# A nanobody interface with glutaredoxin, residue by residue

The target was glutaredoxin from the Terrabacteria group: MFDLYVIPGCPYCKVVTDYMDEAGIEYRELNIHTDPEAKQHLVDIGGKAQCPCLFIDGEPMYESRDILDYLQSLID

The starting nanobody, numbered sequentially rather than by an antibody scheme, was: QVQLQESGGGLVQAGGSLRLSCAASGNIDDDYLNGWYRQAPGKEREFVAGIYGDETTYADSVKGRFTISRDNAKNTVYLQMNSLKPEDTAVYYCAAYHYIEDEDYWGQGTQVTVSS

Here is the predicted structure of the unmutated complex.
Amino acid sequence: MFDLYVIPGCPYCKVVTDYMDEAGIEYRELNIHTDPEAKQHLVDIGGKAQCPCLFIDGEPMYESRDILDYLQSLID
Amino acid sequence: QVQLQESGGGLVQAGGSLRLSCAASGNIDDDYLNGWYRQAPGKEREFVAGIYGDETTYADSVKGRFTISRDNAKNTVYLQMNSLKPEDTAVYYCAAYHYIEDEDYWGQGTQVTVSS
Repeated sequence: MFDLYVIPGCPYCKVVTDYMDEAGIEYRELNIHTDPEAKQHLVDIGGKAQCPCLFIDGEPMYESRDILDYLQSLID
Repeated sequence: QVQLQESGGGLVQAGGSLRLSCAASGNIDDDYLNGWYRQAPGKEREFVAGIYGDETTYADSVKGRFTISRDNAKNTVYLQMNSLKPEDTAVYYCAAYHYIEDEDYWGQGTQVTVSS
């Protein structure tokens, strides 16, 4: 279960979403600039309002490079 | 610290054009993600357009009609809105996000009303 927290127009978020879309990886997208509950959850659990952040079964992973490395390891 | 102020809203007939401006206090250069959002009565706030460096992003509902731009010399972000529809009626907010500081800044909004 992947939840991806994003800010619209962020190029680091776009790199992740473009990869996931092309790879056919399912995820729920959460927009912290339009969804205050999503922003609050990101801060409460992840510790900061930085995007992108991928939640993997409820565990946050920040940094687009680390997220891409993780996702690419799944495809192998 | 950045303060944002929108201007250029108003009443316009369908098919018309408006240009919104977002003036910033402090330096908003290519390191900021700038965006326009809008909120109609009874609806949730939605993304309209964003600009970071030279890269622009638009909501599907406004593609081909709206253009976002930035003038670094004037410290101002613009939204050119053409072919306006009654559905574009909303309060428009500008936003700035600094990726390194994890801070977002919002203007107070400017009303755009498109009459049929």

All structures and outcomes here were computed rather than measured, and real binding may differ.

## CDR1 and CDR3 beside the target's I7 to Y12 stretch

The first mutant carried L33I in CDR1, where the binder's leucine lay against target I7, G9 and C10. Here the mutation lowered predicted binding relative to the starting design, which remained the reference. The mutant could not be placed on the target with confidence. Isoleucine branches closer to the backbone than leucine, and that shape may have fitted this arrangement less well.

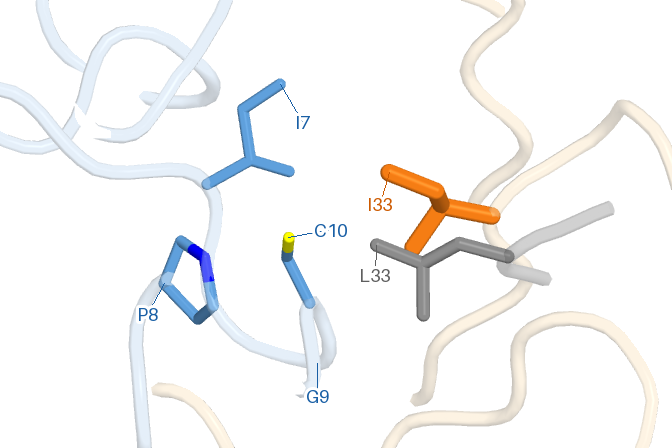
L33I is shown beside target I7, P8, G9 and C10, with the old side chain gray, the new one orange and target residues blue. Dashes in these pictures mark polar contacts in a single prediction; the text counts only contacts that most of the models share.

The binder was next changed by Y97G and Y99P, replacing CDR3 tyrosines that touched target I7 and Y12, respectively. What followed for predicted binding was impairment. No reliable pose emerged. Losing the aromatic rings may have mattered, as may the effects of flexible glycine and rigid proline on the loop's shape.

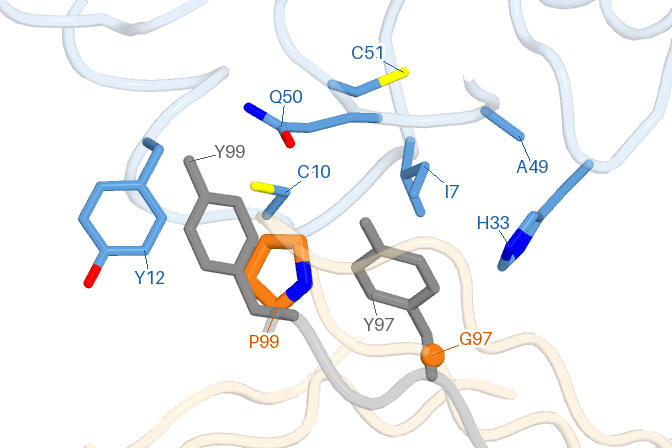
Y97G and Y99P are shown with target I7, C10, Y12, H33, A49, Q50 and C51.

L33I was then paired with Y97W, altering the leucine beside target I7, G9 and C10 and the tyrosine beside target I7. When it came to this pair, modelled binding got better, and the mutant became the reference.

The pose shifted. Binder W97 hydrogen-bonded to the backbone of target P8 and rested against P8 and H33, while binder I33 touched only target G9. Elsewhere, binder Y37 gained a hydrogen bond to target N31, binder E55 reached target K14, and binder Y99 met target P11. Binder Y37, T57 and D102 lost their packing with target P8, G9 and Q50, respectively. Since L33I alone had hurt, the gain probably depended on tryptophan, whose broad ring offers both a packing surface and a hydrogen-bond donor.

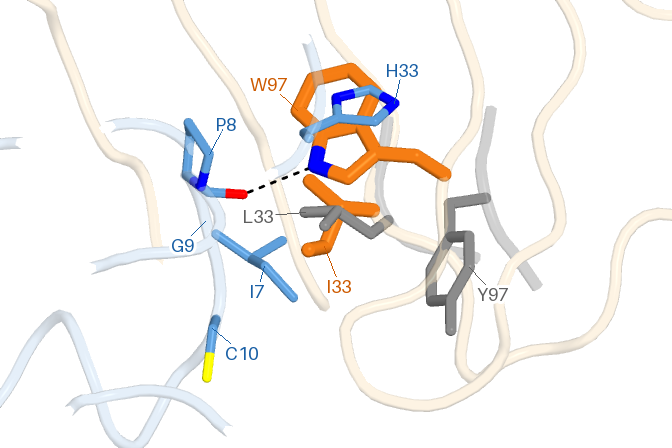
L33I and Y97W are shown near target I7 to C10 and H33, with the old binder laid onto the new pose.

## The binder loops around target P11, Y12 and K14

Y52L and E55F altered CDR2, where the tyrosine touched target P11 and the glutamate touched target K14. The model's output was essentially unaltered binding, so neither mutation was kept. Binder L52 still met target P11, and binder F55 covered both P11 and K14. Binder T57 regained target G9, while binder Y99 traded target P11 for I7. A level result like this could mean either neutral mutations or opposing effects.

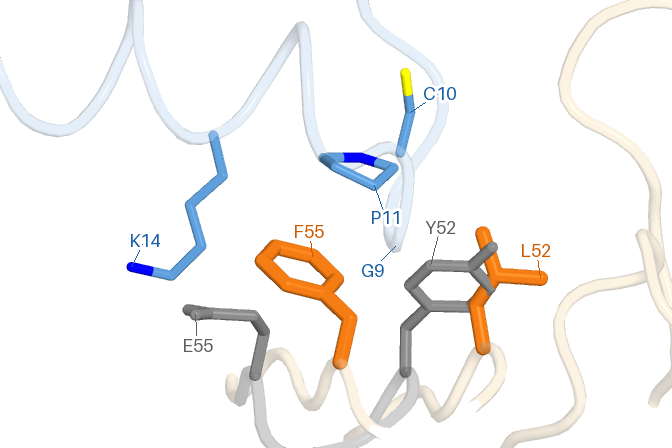
Y52L and E55F are shown with target G9, C10, P11 and K14.

Y99H replaced the CDR3 ring that spanned target C10, P11 and Y12. Here the mutation lowered expected binding. Histidine kept C10 and Y12 but lost P11. Binder I33 gained target C10, but other contacts disappeared, including the bond from binder Y37 to target N31. The smaller, more polar ring probably covered this patch less well.

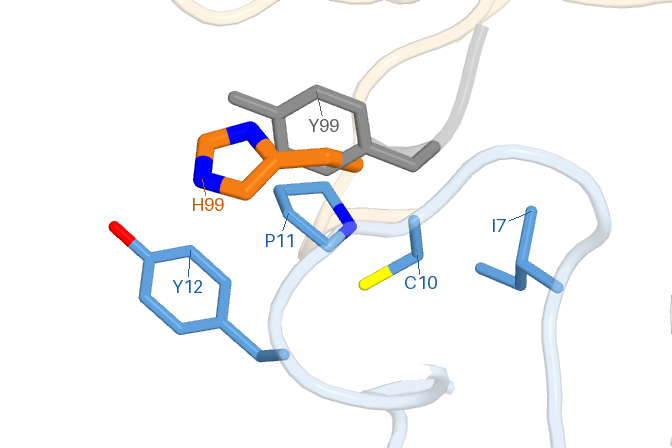
Y99H is shown with target I7, C10, P11 and Y12.

The binder was then changed by I33M and E55N, at residues touching target G9 and K14, respectively. The predicted consequence was impaired binding. Binder M33 met target C10 instead, and binder N55 met target P11. Despite some new packing elsewhere, the hydrogen bonds from binder Y37, W97 and D104 to target N31, P8 and H33, respectively, were lost. Those losses may explain the decline, though neither mutation could be singled out.

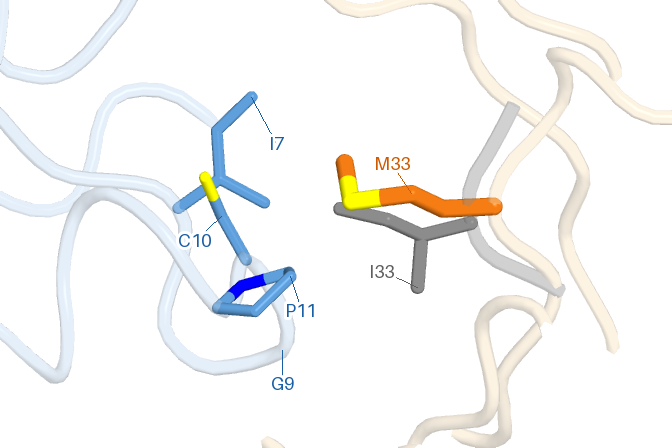
I33M is shown near target I7, G9, C10 and P11, with the old binder laid onto the new pose.

Y52M came together with D104V. Binder Y52 lay against target P11, while binder D104, originally salt-bridged to target K39, hydrogen-bonded to target H33 in the reference. With these mutations, computed binding got far worse. No dependable pose was found. Valine's side chain cannot hydrogen-bond, a plausible cause, but the flexible methionine may also have contributed.

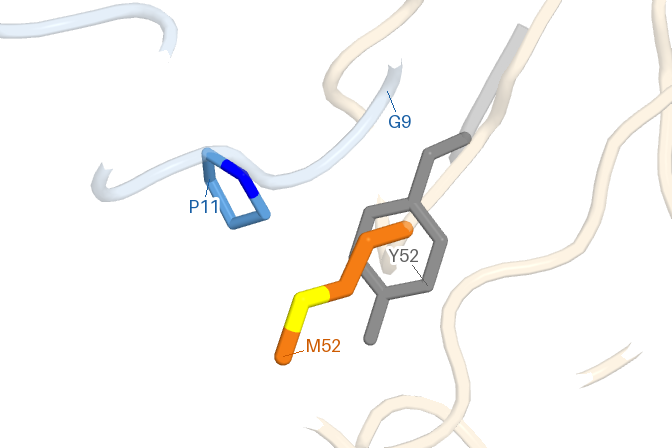
Y52M is shown with target G9 and P11.

I33Q and Y52L changed the residues resting on target G9 and P11, respectively. The model returned greatly impaired binding. It could not settle on a placement for this mutant. Glutamine may have been poorly suited to binder position 33, since burying an amide without hydrogen-bond partners is costly, but it was not tested alone.

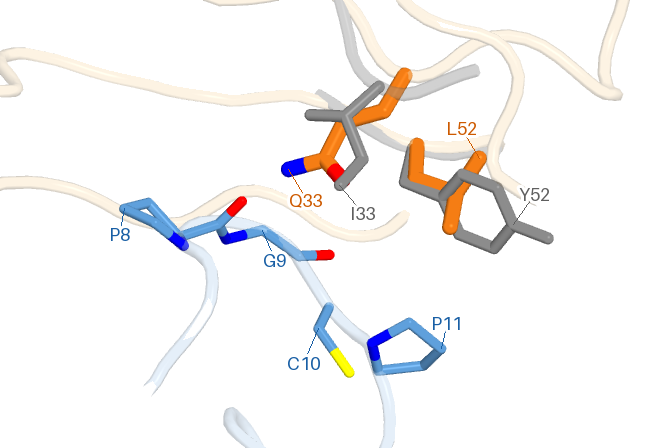
I33Q and Y52L are shown near target P8 to P11, with the mutant laid onto the earlier design's pose.

T56I and Y99V replaced a CDR2 threonine with a backbone hydrogen bond to target K14 and the tyrosine over target C10, P11 and Y12. Here the pair lowered predicted binding. Binder I56 made no stable contact, and binder V99 reached only target Y12. Binder I33 and W97 gained some packing, but the bonds from binder Y37 to target N31 and binder D104 to target H33 were lost. Valine was probably too short to stand in for the ring, although T56I may have shared the blame.

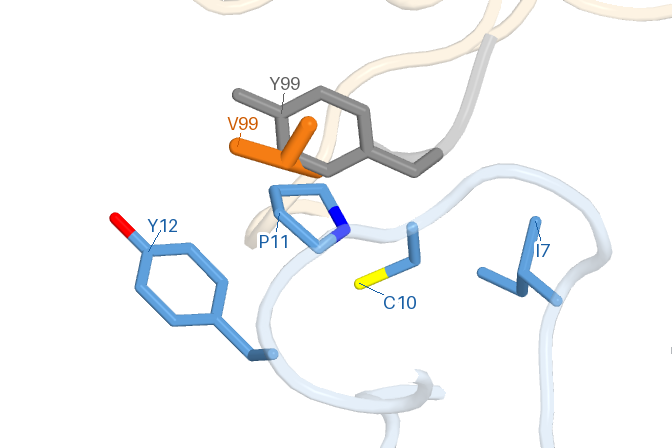
Y99V is shown with target I7, C10, P11 and Y12.

The binder was changed by E55F alone, at the glutamate beside target K14. What followed in the prediction was weaker binding. Phenylalanine touched target P11 and K14, and binder I33 gained target C10. However, binder Y37 lost its bond to target N31, and binder Y99 and W106 lost contact with target P11 and T34, respectively. The bulky ring seemed to gain local contact at the expense of the wider fit.

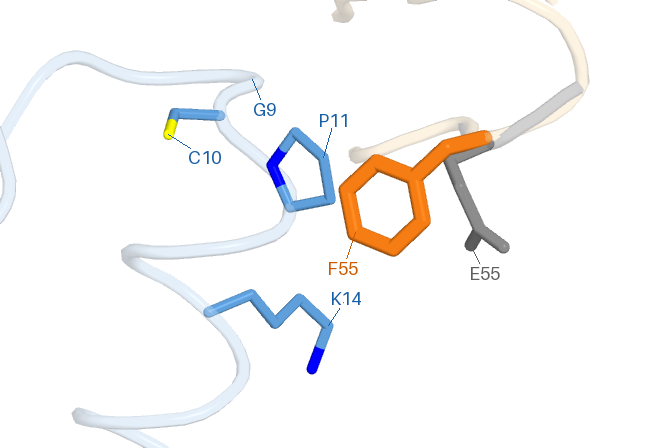
E55F is shown near target G9, C10, P11 and K14, with the old binder laid onto the new pose.

## Contacts with target H33 and the P11 patch

D104N converted the aspartate hydrogen-bonded to target H33 into its neutral amide. When it came to this mutation, modelled binding got far worse. The pose was too uncertain to assign contacts. Because asparagine is nearly the same size as aspartate, the loss suggested a need for the carboxylate's charge or its hydrogen-bond acceptors.

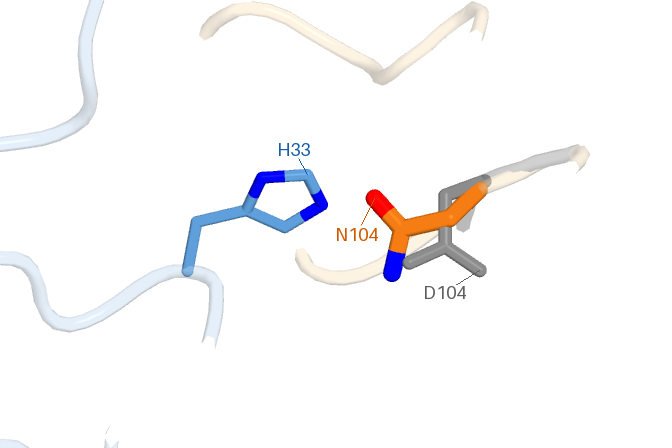
D104N is shown near target H33, with the mutant laid onto the earlier design's pose.

Y52S removed the ring lying against target P11. The model's output was severely impaired binding. No trustworthy pose remained. Serine retains a hydroxyl but offers little nonpolar surface, which was probably what the target's proline ring needed.

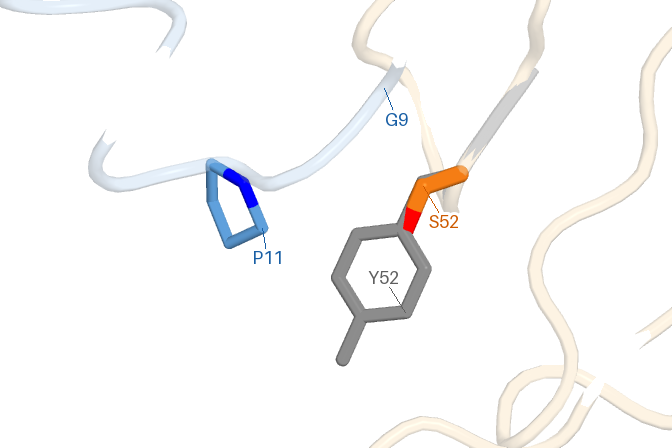
Y52S is shown near target G9 and P11, with the mutant laid onto the earlier design's pose.

H98R and Y99K replaced a histidine that only grazed target I7 and the tyrosine covering target C10, P11 and Y12. Here the mutations sharply lowered expected binding. The binder's position became uncertain. Long, positively charged side chains plausibly suited this largely nonpolar patch poorly, though their separate effects were unknown.

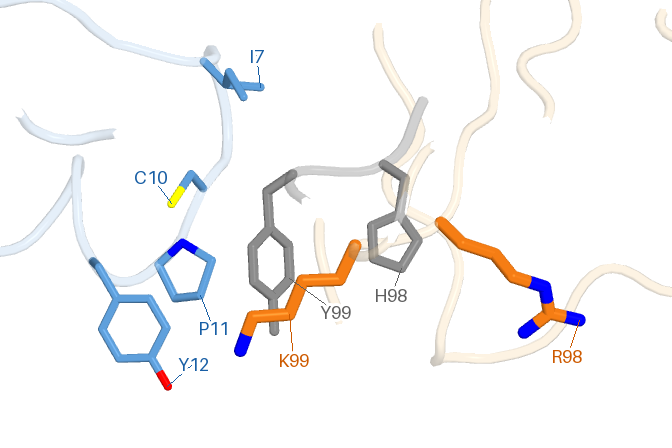
H98R and Y99K are shown near target I7, C10, P11 and Y12, with the mutant laid onto the earlier design's pose.

The binder was next changed by Y52L alone, again at the contact with target P11. What followed for predicted binding was enhancement, and L52 joined I33 and W97 in the reference. Leucine kept the contact with P11, while binder E55 drew back from target K14. No new contact explained the gain, but a compact hydrophobic side chain may simply have fitted the proline better. In hindsight, Y52L and E55F had probably offset each other when combined.

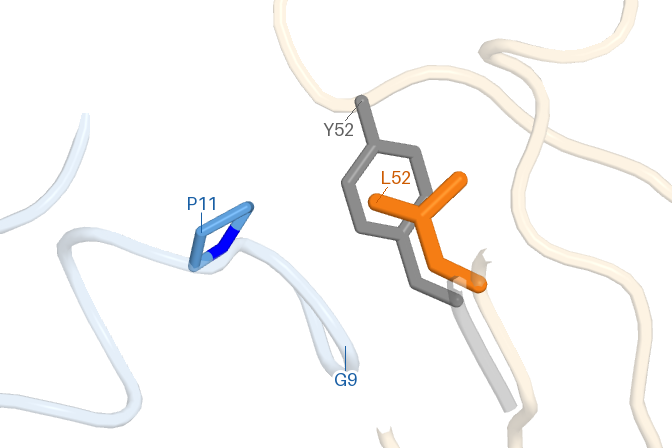
Y52L is shown with target G9 and P11.

## CDR2 along target G9, P11 and K14

L52A and T57R shortened the leucine on target P11 and enlarged a threonine that lightly brushed target G9 and K14. With this pair, computed binding got far worse. The mutant had no convincing placement. Alanine, like serine, may have been too small to cover the proline, although crowding by arginine or its repulsion from target K14 was also possible.

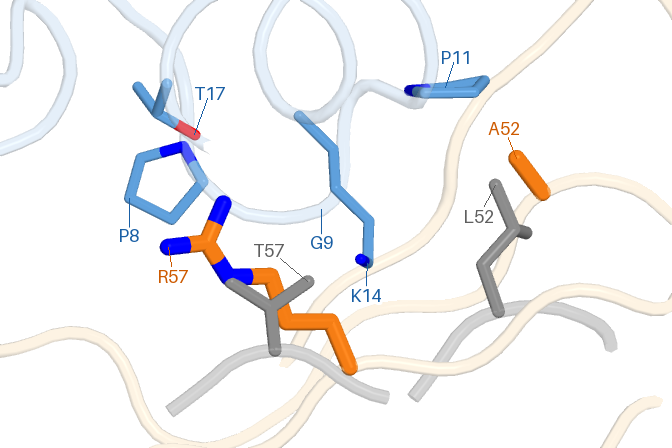
L52A and T57R are shown with target P8, G9, P11, K14 and T17.

E55Y and T57S altered residues with only marginal contacts, the glutamate to target K14 and the threonine to target G9 and K14. The model returned impaired binding. Binder Y55 lay against target P11 and K14, and binder S57 skimmed target G9. Among other changes, binder Y99 gained a backbone-to-backbone hydrogen bond with target C51 but lost P11, and binder Y37 and T56 lost their bonds to target N31 and K14. As with E55F, an aromatic ring here may have disturbed its neighbours.

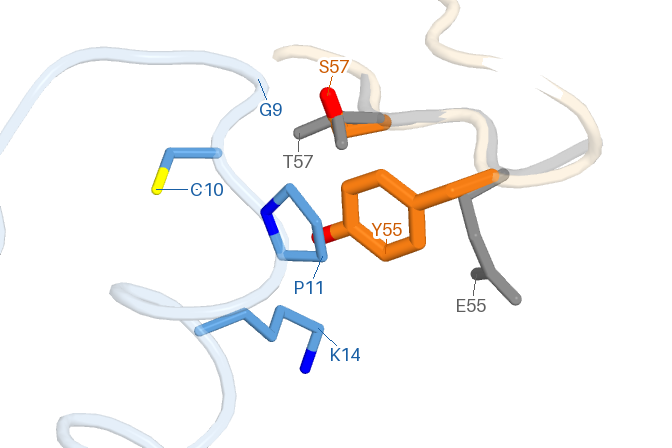
E55Y and T57S are shown near target G9, C10, P11 and K14, with the old binder laid onto the new pose.

N34R and E55Q changed a CDR1 asparagine with no consistent target contact and the glutamate that grazed target K14. Here the pair raised predicted binding, and both mutations entered the reference. Binder Q55 hydrogen-bonded to the backbone of target G9 and lay along P11 and K14, while binder T56 lost its backbone bond to target K14. Unlike charged glutamate, glutamine can donate a hydrogen bond to a backbone carbonyl, which offered a likely explanation. Binder R34 also lacked a stable target contact, but an indirect contribution could not be excluded.

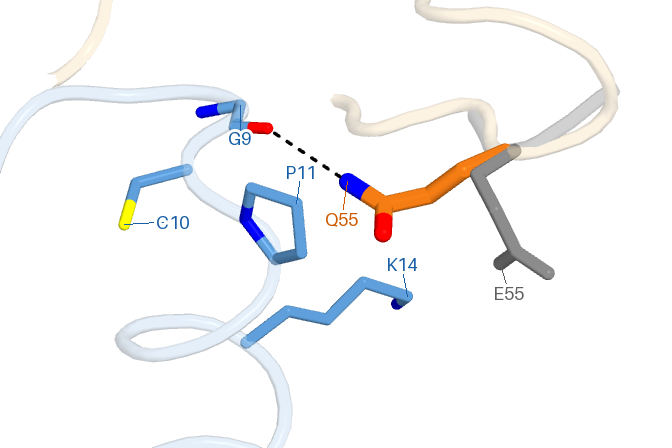
E55Q is shown with target G9, C10, P11 and K14.

The binder was then changed by Q55F and T57S, replacing that glutamine on target G9, P11 and K14 and a threonine that now rested on target G9. The predicted consequence was a large impairment. Binder F55 kept the contacts with target P11 and K14 but lost the hydrogen bond, binder S57 only brushed target G9 and K14, and binder Y99 lost target P11. This fitted a role for the glutamine's amide, though losing threonine's methyl group may also have mattered.

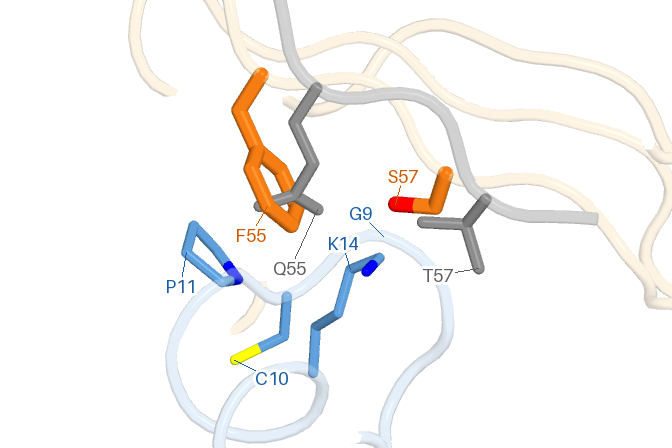
Q55F and T57S are shown with target G9, C10, P11 and K14.

## The base of CDR3 at target H33

D104E lengthened the acidic side chain hydrogen-bonded to target H33. When it came to this mutation, expected binding got far worse, and the reference stood. Glutamate made only glancing contact with H33, binder Y37 lost its bond to target N31, and binder W106 lost target T34. Charge alone was apparently insufficient, and the carboxylate probably had to sit at aspartate's shorter reach.

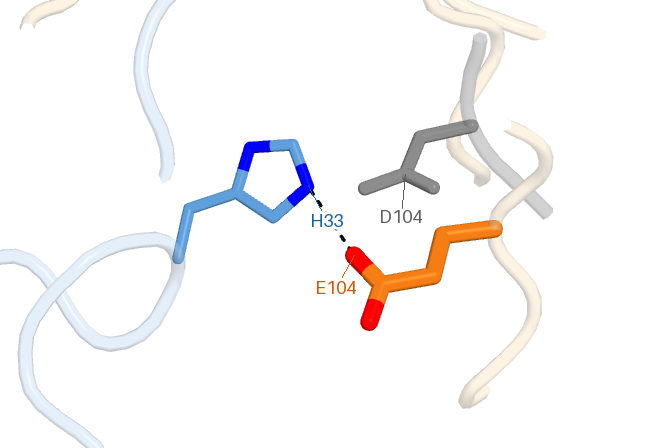
D104E is shown with target H33.

## The whole interface

The best design carried L33I, N34R, Y52L, E55Q and Y97W. It was predicted to bind far better than the starting nanobody, with moderate confidence in the modelled interface.

Its sequence was: QVQLQESGGGLVQAGGSLRLSCAASGNIDDDYIRGWYRQAPGKEREFVAGILGDQTTYADSVKGRFTISRDNAKNTVYLQMNSLKPEDTAVYYCAAWHYIEDEDYWGQGTQVTVSS

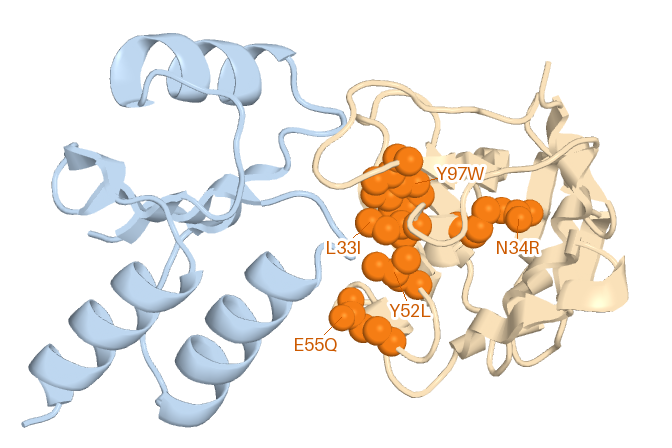
The whole final complex is shown with the target pale blue, the binder pale orange and side chains that differ from the start as orange spheres.

The predictions favored a binder that covered the target's P8 to Y12 stretch with well-fitted side chains and hydrogen-bonded to its exposed backbone. On the binder, that meant tryptophan at 97 for target P8 and H33, tyrosine at 99 across target C10 to Y12, leucine at 52 for target P11, and glutamine at 55 for the backbone of target G9. Binder I33 and T57 also lay against G9, although isoleucine was favored only alongside W97, and Q55 was tested only with R34.

Around target H33, the predictions favored aspartate specifically at binder position 104. Binder Y37 and W106 also met target H33 and T34, with Y37 bonding to target N31 as well. Binder F47 touched target P8, and binder D102 formed a salt bridge with target K39. These supporting residues were never mutated, so their importance remained untested.

The predictions argued against aromatic rings at binder position 55, very small side chains at 52, smaller or charged replacements at 99, and even conservative substitutions at 104. Some of that evidence came from paired mutations, but it repeatedly suggested that extra packing in one spot was of little value when hydrogen bonds and packing elsewhere were lost.